# A Nanobody Against a Microbacteriaceae Endonuclease Domain-Containing Protein

Target, possibly a single domain of the protein: MPGAGLAVRFQQVVAGHRVDALIGERLVVQLDGFAFHSTAADRTRDAAHDRELVARGYTVLRFTYSEVLHRWDVVERSIARAIAQGAHLAR

Starting nanobody: DVQLQESGGGLVQAGGSLRLSCAASGSISSLLSVGWWRQAPGKEREFVARIFLGRLIKLADSVKGRFTISIDSAENTLALQMNRLKPEDTAVYYCFATQLGRYWGQGTQVTVSS

Backbone model:
Amino acid sequence: MPGAGLAVRFQQVVAGHRVDALIGERLVVQLDGFAFHSTAADRTRDAAHDRELVARGYTVLRFTYSEVLHRWDVVERSIARAIAQGAHLAR
Amino acid sequence: DVQLQESGGGLVQAGGSLRLSCAASGSISSLLSVGWWRQAPGKEREFVARIFLGRLIKLADSVKGRFTISIDSAENTLALQMNRLKPEDTAVYYCFATQLGRYWGQGTQVTVSS
């Protein structure tokens, strides 16, 4: 089944939390919120959600809005590296 | 592998509009990143526009306000609407996608005459 482990699903609910993207079965990609001025509470909540996903066996990559806009090289390389290591595959 | 095929290029007068389309062999809405690059004669390939994760759009500064990038999920195509075209927009336009690797279309020529 070509591409089955490469499916990208957006805005999925995973473990009770909406994630920005799920790649394959286990690779979650999260983008920080919409503003440069996220609060400490926002960051704490995001970190807790990420830890819960990791505890359930997901790999989580989180990027800041600034990285997506200004450091696309970092974003692209990080996702590609995770996929090359099989982070999107089951088990 | 993702196969990409561009269409919609051609000759247009300065100030005119043109719409490029890119068809994909797989579901285009499930790709990490899809977009457009262009290469003018004697120049290096340059970024034009990208959609990341199906929702985050980046446009090159030189085309902001004139070009619009979109995905048509029903037709499974990526589009580039180009308005207020200038002679300096003359180039071969390439569709690209990112997933495990980078995938490129064959290119479609856009020529803007003054």
């Amino acid at each position: 089944m070509p591409g089955a482990g490469l499916a990208v699903r957006f805005q999925q609910v995973v473990a009770g939390h909406r994630v920005d993207a799920l790649i394959g079965e286990r690779l979650v990609v999260q983008l920080d919120g919409f503003a440069f001025h996220s609060t400490a509470a926002d960051r704490t909540r995001d970190a807790a959600h990420d830890r819960e996903l990791v505890a359930r066996g997901y790999t989580v990559l989180r990027f800041t809005y600034s990285e997506v806009l200004h450091r696309w090289d970092v974003v692209e390389r990080s996702i590609a590296r995770a996929i090359a290591q099989g982070a999107h595959l089951a088990r | 592998d993702v196969q990409l095929q561009e269409s919609g290029g051609g000759l247009v007068q300065a100030g005119g509009s043109l719409r490029l389309s890119c068809a994909a062999s797989g579901s285009i809405s499930s790709l990490l990143s899809v977009g457009w690059w262009r290469q003018a004669p004697g120049k290096e390939r340059e970024f034009v526009a990208r959609i990341f994760l199906g929702r985050l759009i980046k446009l090159a500064d030189s085309v902001k306000g004139r070009f619009t990038i979109s995905i048509d999920s029903a037709e499974n195509t990526l589009a580039l609407q180009m308005n207020r075209l200038k002679p300096e927009d003359t180039a071969v336009y390439y569709c690209f996608a990112t997933q495990l690797g980078r995938y490129w279309g064959q290119g479609t020529q856009v020529t803007v005459s003054s």

The site was largely hydrophobic, combining target strand residues (Val8, Phe10, Leu31) with helical ones (Val68, Trp72, Ile79). The nanobody covered it with Leu32 of CDR1, Phe52, Leu53 and Leu56 of CDR2, and Leu100 of CDR3. Its Arg55 and Arg102 formed salt bridges with target Asp20 and Glu76, respectively. Numbering is sequential along each chain.

All structures were computed, and each outcome reflects a rating of the predicted interface, not a measurement. Every variant was made from the parent, the best nanobody up to that point.

## 1. Leu31Asp and Leu32Glu

With Leu31Asp and Leu32Glu in CDR1, predicted binding was weaker. Binder Leu31 had only grazed target Phe10, but Leu32 had rested against target Val8, Ile23 and Ile79. The variant could not be placed reliably, perhaps because carboxylates are costly to bury against hydrocarbon.

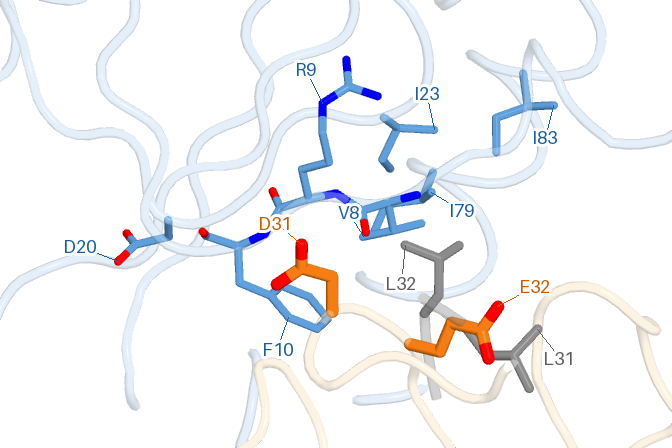
Leu31Asp and Leu32Glu laid onto the parent's pose, with old side chains gray, new ones orange, and target residues including Val8, Phe10 and Ile79 blue. The close-ups each come from a single predicted structure, whose polar contacts are dashed; a bond that most other predictions lack is treated as absent in the text.

## 2. Leu32Ile and Thr98Ile

The variant carrying Leu32Ile and the CDR3 mutation Thr98Ile scored below the parent. Its pose was uncertain. Isoleucine cannot make the hydrogen bond that Thr98 had formed with target Glu76, and its branching may also have suited position 32 poorly.

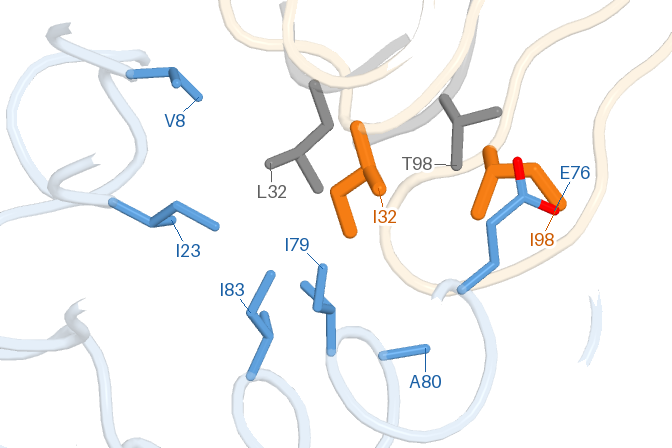
Leu32Ile and Thr98Ile with target Val8, Ile23, Glu76 and Ile79.

## 3. Leu32Asn and Phe52Leu

Leu32Asn with Phe52Leu lowered predicted affinity. The Phe52 ring had lain against target Val68, Trp72, Val75 and Ile79. No dependable pose emerged, but both mutations removed nonpolar surface, a plausible cost at this site.

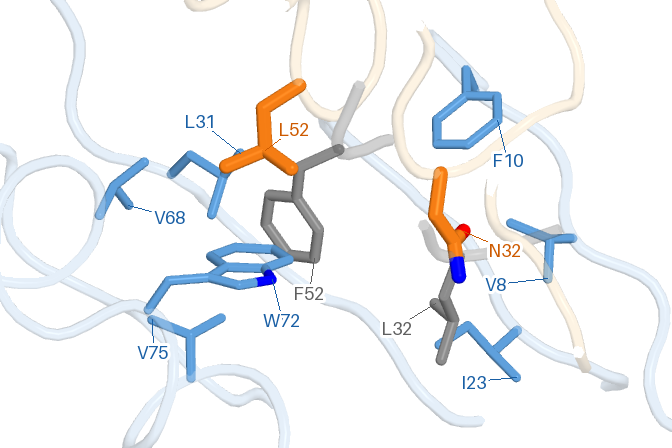
Leu32Asn and Phe52Leu with target Val8, Val68, Trp72 and Val75.

## 4. Leu32Gly and Arg50Ser

Together, Leu32Gly and Arg50Ser were predicted to be deleterious. Glycine removed the side chain at position 32, while serine shortened a CDR2 residue that had leaned on target Trp72. Either loss could explain why no clear binding mode was found.

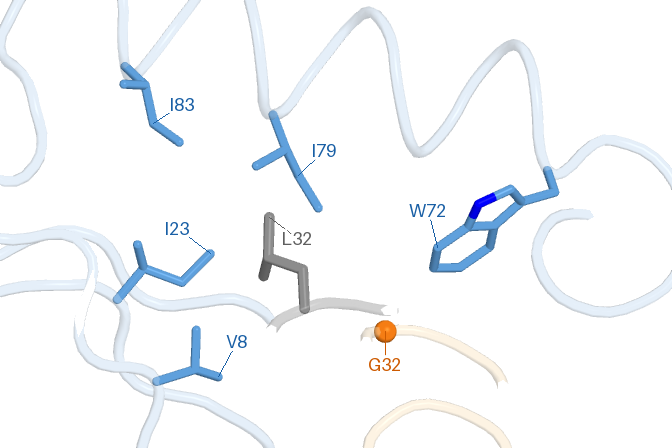
Leu32Gly with target Val8, Ile23, Trp72 and Ile79.

## 5. Leu56Ile

Leu56Ile in CDR2 strengthened the modelled interaction and was carried forward. Isoleucine kept the contacts with target Leu31 and Val68 and added Phe34. A better-fitting shape apparently outweighed losses elsewhere: binder Leu32 left target Val8, and Thr98 lost its hydrogen bond to target Glu76.

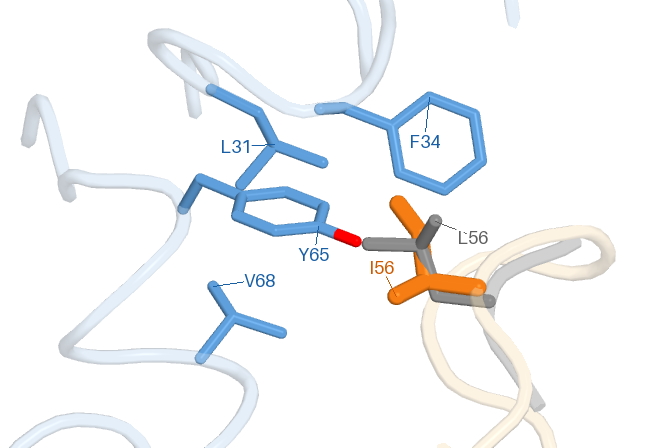
Leu56Ile with target Leu31, Phe34, Tyr65 and Val68.

## 6. Arg50Phe and Lys58Tyr

After Arg50Phe and Lys58Tyr in CDR2, predicted affinity fell sharply. Arg50 had met target Trp72, and Lys58 had hydrogen-bonded to the backbone of target Leu69. Rigid rings may have been poor substitutes for these flexible, charged chains, although the pose was too uncertain to tell.

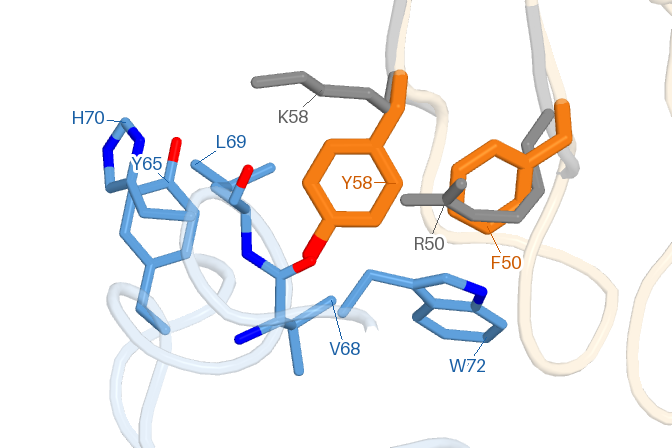
Arg50Phe and Lys58Tyr laid onto the parent's pose, with target Val68, Leu69 and Trp72.

## 7. Leu32Thr

Leu32Thr alone made predicted binding far weaker. The parent's leucine had reached target Ile79, whereas the variant had no reliable placement. This single mutation suggested that position 32 needed a longer or less polar side chain than threonine.

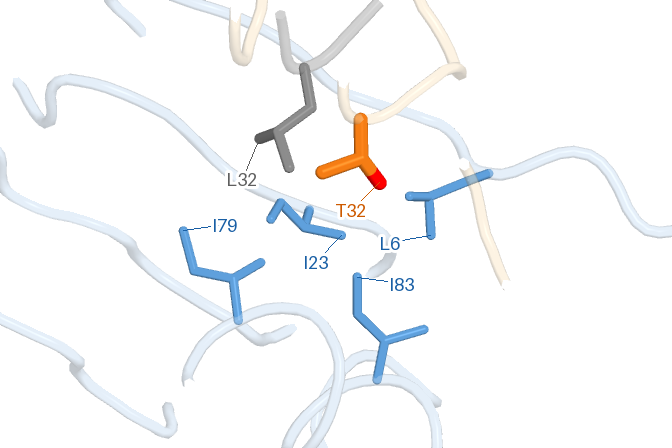
Leu32Thr with target Leu6, Ile23, Ile79 and Ile83.

## 8. Arg50Leu and Ile57Leu

The CDR2 pair Arg50Leu and Ile57Leu scored far below the parent, and its pose was unresolved. Arg50 had lain against target Trp72, while Ile57 had only brushed target Leu69. Losing arginine seemed the likelier cause, but that mutation was not tested alone.

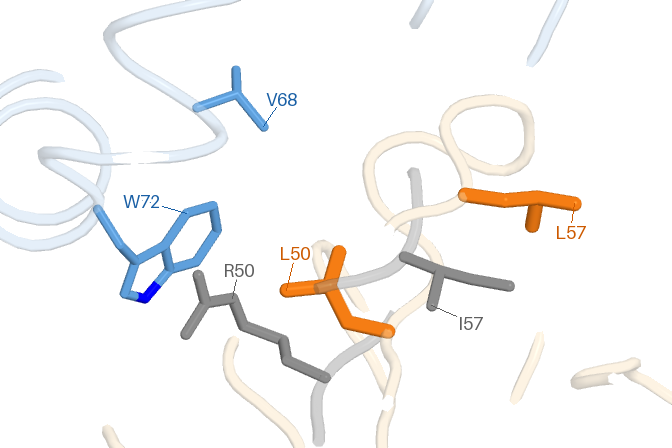
Arg50Leu and Ile57Leu with target Val68 and Trp72.

## 9. Ser29Ala and Ile56Leu

Ser29Ala in CDR1, with the reversion Ile56Leu, greatly weakened the modelled interaction. Leu56 retained target Leu31 and Val68 but lost Phe34, and Ala29 lost serine's faint contact with target Phe10. These small changes did not fully explain so large a drop.

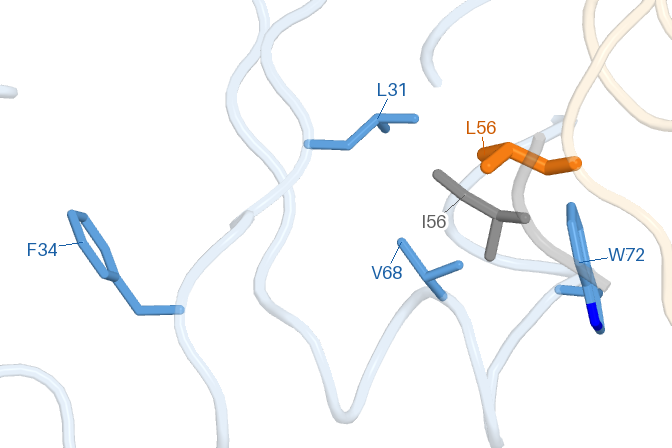
Ile56Leu with target Leu31, Phe34, Val68 and Trp72.

## 10. Ser30Phe and Leu32Thr

When Ser30Phe accompanied Leu32Thr in CDR1, predicted affinity fell. Ser30 had skimmed target Val8, whereas Phe30 settled against target Gly3 and Ala7. Thr32 made only glancing contacts, including with target Ile79. The penalty was smaller than for Leu32Thr alone, so the ring may have partly compensated.

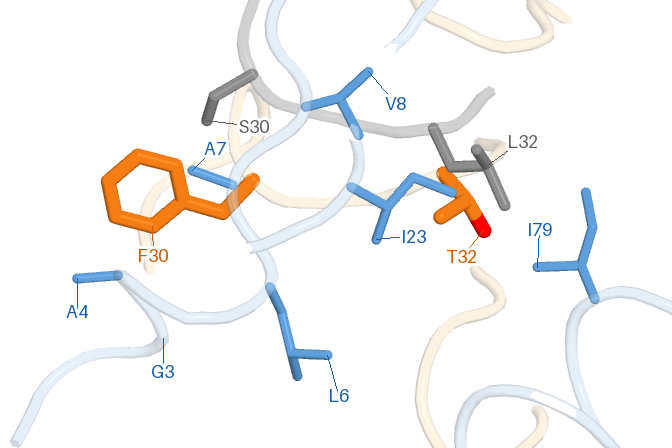
Ser30Phe and Leu32Thr with target Gly3, Ala7, Val8 and Ile79.

## 11. Ser33Ile and Leu53Phe

Ser33Ile in CDR1 and Leu53Phe in CDR2 made predicted binding far stronger, and both were kept. Ile33 stayed against target Trp72. Leu53 had contacted target Phe10, Ala21 and Leu31, but Phe53 spanned the strands (Phe10, Val29, Leu31) and helices (Val68, Trp72, Val75, Ile79). That hydrophobic bridge offered a plausible explanation, although the mutations were not separated.

The pose also shifted. Binder Leu32 moved from target Ile79 to Val8 and Trp72, Phe52 traded target Val75 for Leu69, and Arg50 left target Trp72.

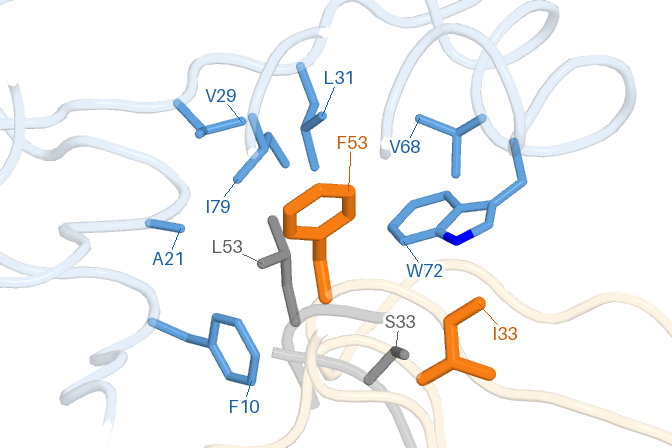
Ser33Ile and Leu53Phe with target Phe10, Val29, Leu31 and Trp72.

## 12. Arg55Val and Ile56Asp

Arg55Val and Ile56Asp in CDR2 were predicted to be strongly deleterious. In the new parent, Arg55 paired with target Asp20 and hydrogen-bonded to Tyr65, while Ile56 sat against target Tyr65, Val68 and Leu69. No trustworthy pose remained, probably because a salt bridge was removed and a charge introduced at a nonpolar patch.

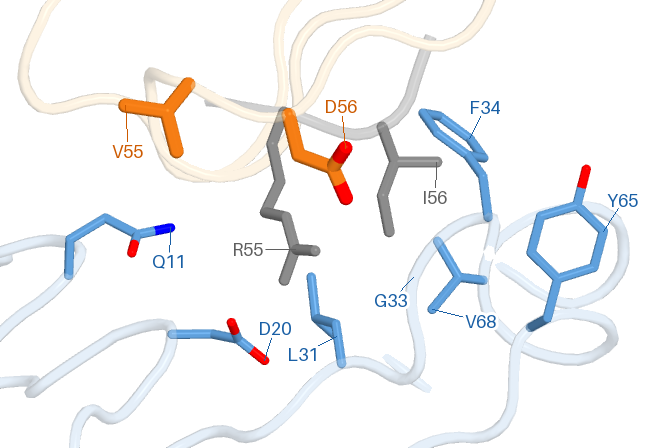
Arg55Val and Ile56Asp with target Asp20, Tyr65 and Val68.

## 13. Arg55Leu and Tyr103Val

Combining Arg55Leu with Tyr103Val in CDR3 lowered predicted affinity steeply. Leu55 merely grazed target Leu31 and could not replace the polar bonds to Asp20 and Tyr65. Val103 lost a marginal contact with target Ala4, so both mutations may have contributed.

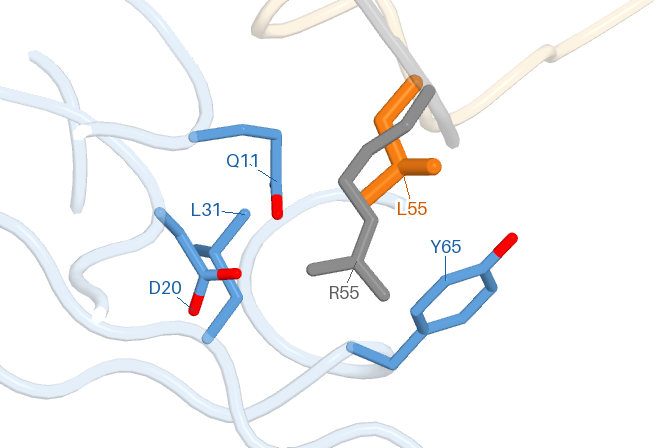
Arg55Leu with target Gln11, Asp20, Leu31 and Tyr65.

## 14. Arg55Ser and Leu100Gly

With Arg55Ser and Leu100Gly, the modelled interaction became much weaker. Ser55 made no lasting contact in place of the salt bridge. Leu100 had covered target Glu76 and Ala80, whereas glycine only skimmed Leu6 and Ile83. Both replacements were probably too short.

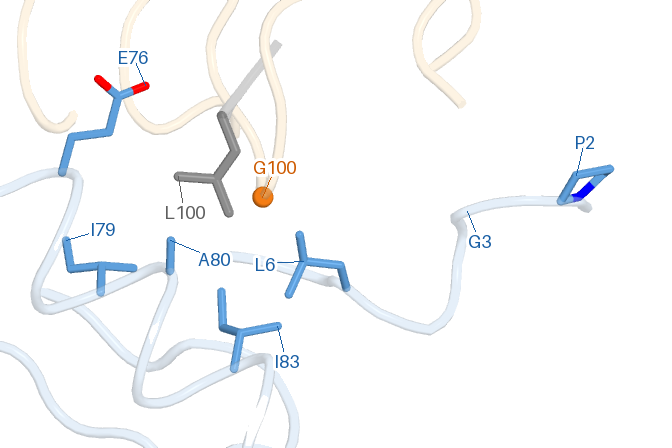
Leu100Gly with target Leu6, Glu76, Ala80 and Ile83.

## 15. Leu100Tyr

The Leu100Tyr variant scored below the parent. The CDR3 side chain moved from target Glu76 and Ala80 to Leu6 and Ile83, while binder Leu32 lost target Trp72. Accommodating the larger ring may have disturbed the fit elsewhere.

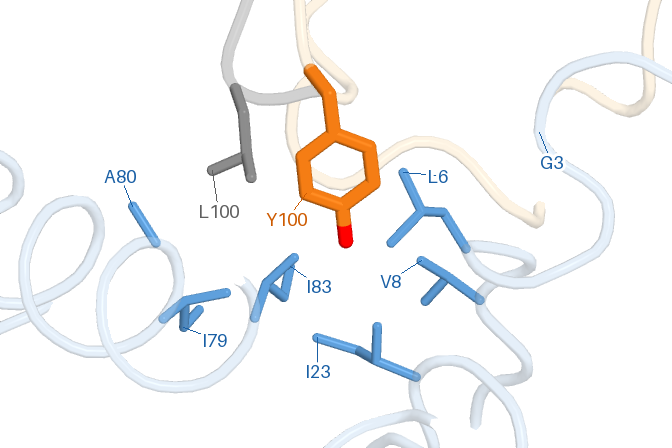
Leu100Tyr with target Leu6, Ala80 and Ile83.

## 16. Tyr103Asn

Tyr103Asn weakened predicted binding. Only a faint contact with target Ala4 was lost directly, but binder Leu32, Phe52 and Leu100 parted from target Trp72, Leu69 and Ala80, respectively. The tyrosine may therefore have supported the binding loops indirectly.

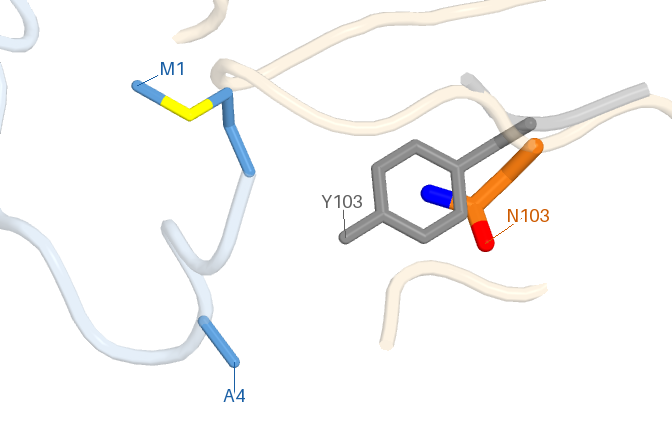
Tyr103Asn with target Met1 and Ala4.

## 17. Phe53Ile

Phe53Ile caused a large fall in predicted affinity. Isoleucine contacted the target's strands at Phe10, Asp20, Ala21 and Leu31 but no longer reached its helices. Several neighboring contacts reverted to the starting pattern even though binder Ile33 remained, suggesting that the ring sustained the shifted pose.

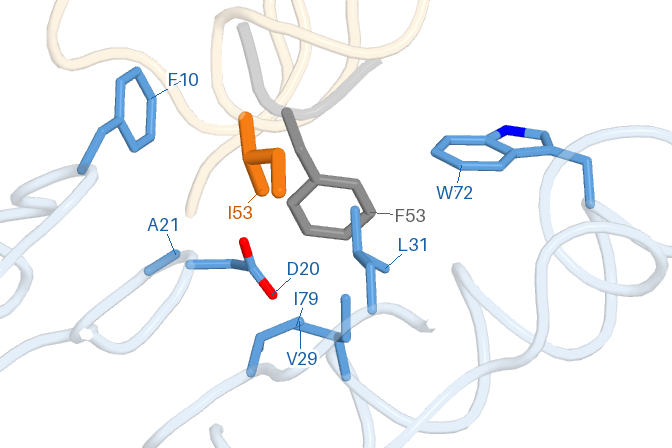
Phe53Ile with target Phe10, Ala21, Leu31 and Trp72.

## 18. Ser29Leu and Phe52Tyr

Ser29Leu and Phe52Tyr were jointly predicted to be beneficial and were retained. Leu29 turned a glancing contact with target Phe10 into hydrophobic packing, while Tyr52 preserved the contacts with target Val68, Leu69 and Trp72. The added packing may explain the gain, but neither mutation was tested alone.

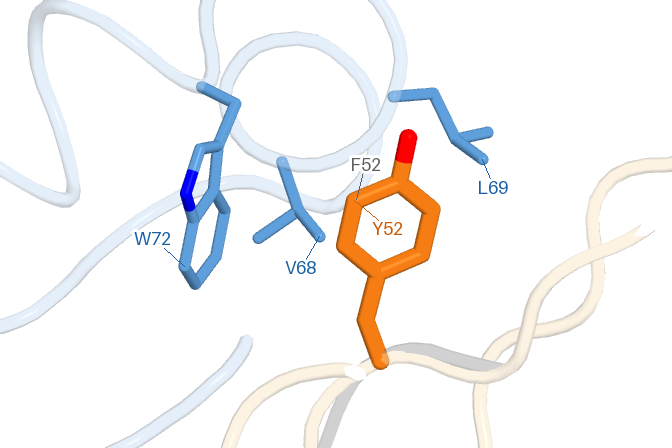
Phe52Tyr with target Val68, Leu69 and Trp72.

## The final design

Variant 18 was the best overall: DVQLQESGGGLVQAGGSLRLSCAASGSILSLLIVGWWRQAPGKEREFVARIYFGRIIKLADSVKGRFTISIDSAENTLALQMNRLKPEDTAVYYCFATQLGRYWGQGTQVTVSS

It carried Ser29Leu, Ser33Ile, Phe52Tyr, Leu53Phe and Leu56Ile, scored far above the starting nanobody, and had a confidently predicted interface.

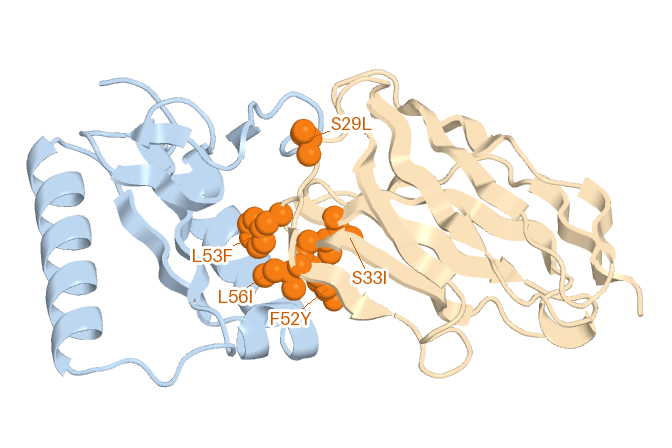
The final complex, with the target pale blue, the nanobody pale orange and the mutated side chains as orange spheres.

## What this target wants from a binder

The predictions favored a closely fitted hydrophobic center in CDR2: phenylalanine at 53 to bridge the target's strands and helices, an aromatic ring at 52, and isoleucine over leucine at 56. In CDR1 they favored leucine at 32, with Leu29 and Ile33 against target Phe10 and Trp72, although those two mutations each arrived with a partner. In CDR3, Leu100 and Tyr103 were preferred to the replacements tried.

Around this center, the best model kept binder Arg55 and Arg102 opposite target Asp20 and Glu76, and Lys58 bonded to the backbone of target Leu69.

The predictions argued against small or polar residues at 32, isoleucine at 53 and tyrosine at 100. On the evidence of paired mutations only, they also disfavored a negative charge at 56, glycine at 100, and replacing Arg50, Arg55 or Lys58.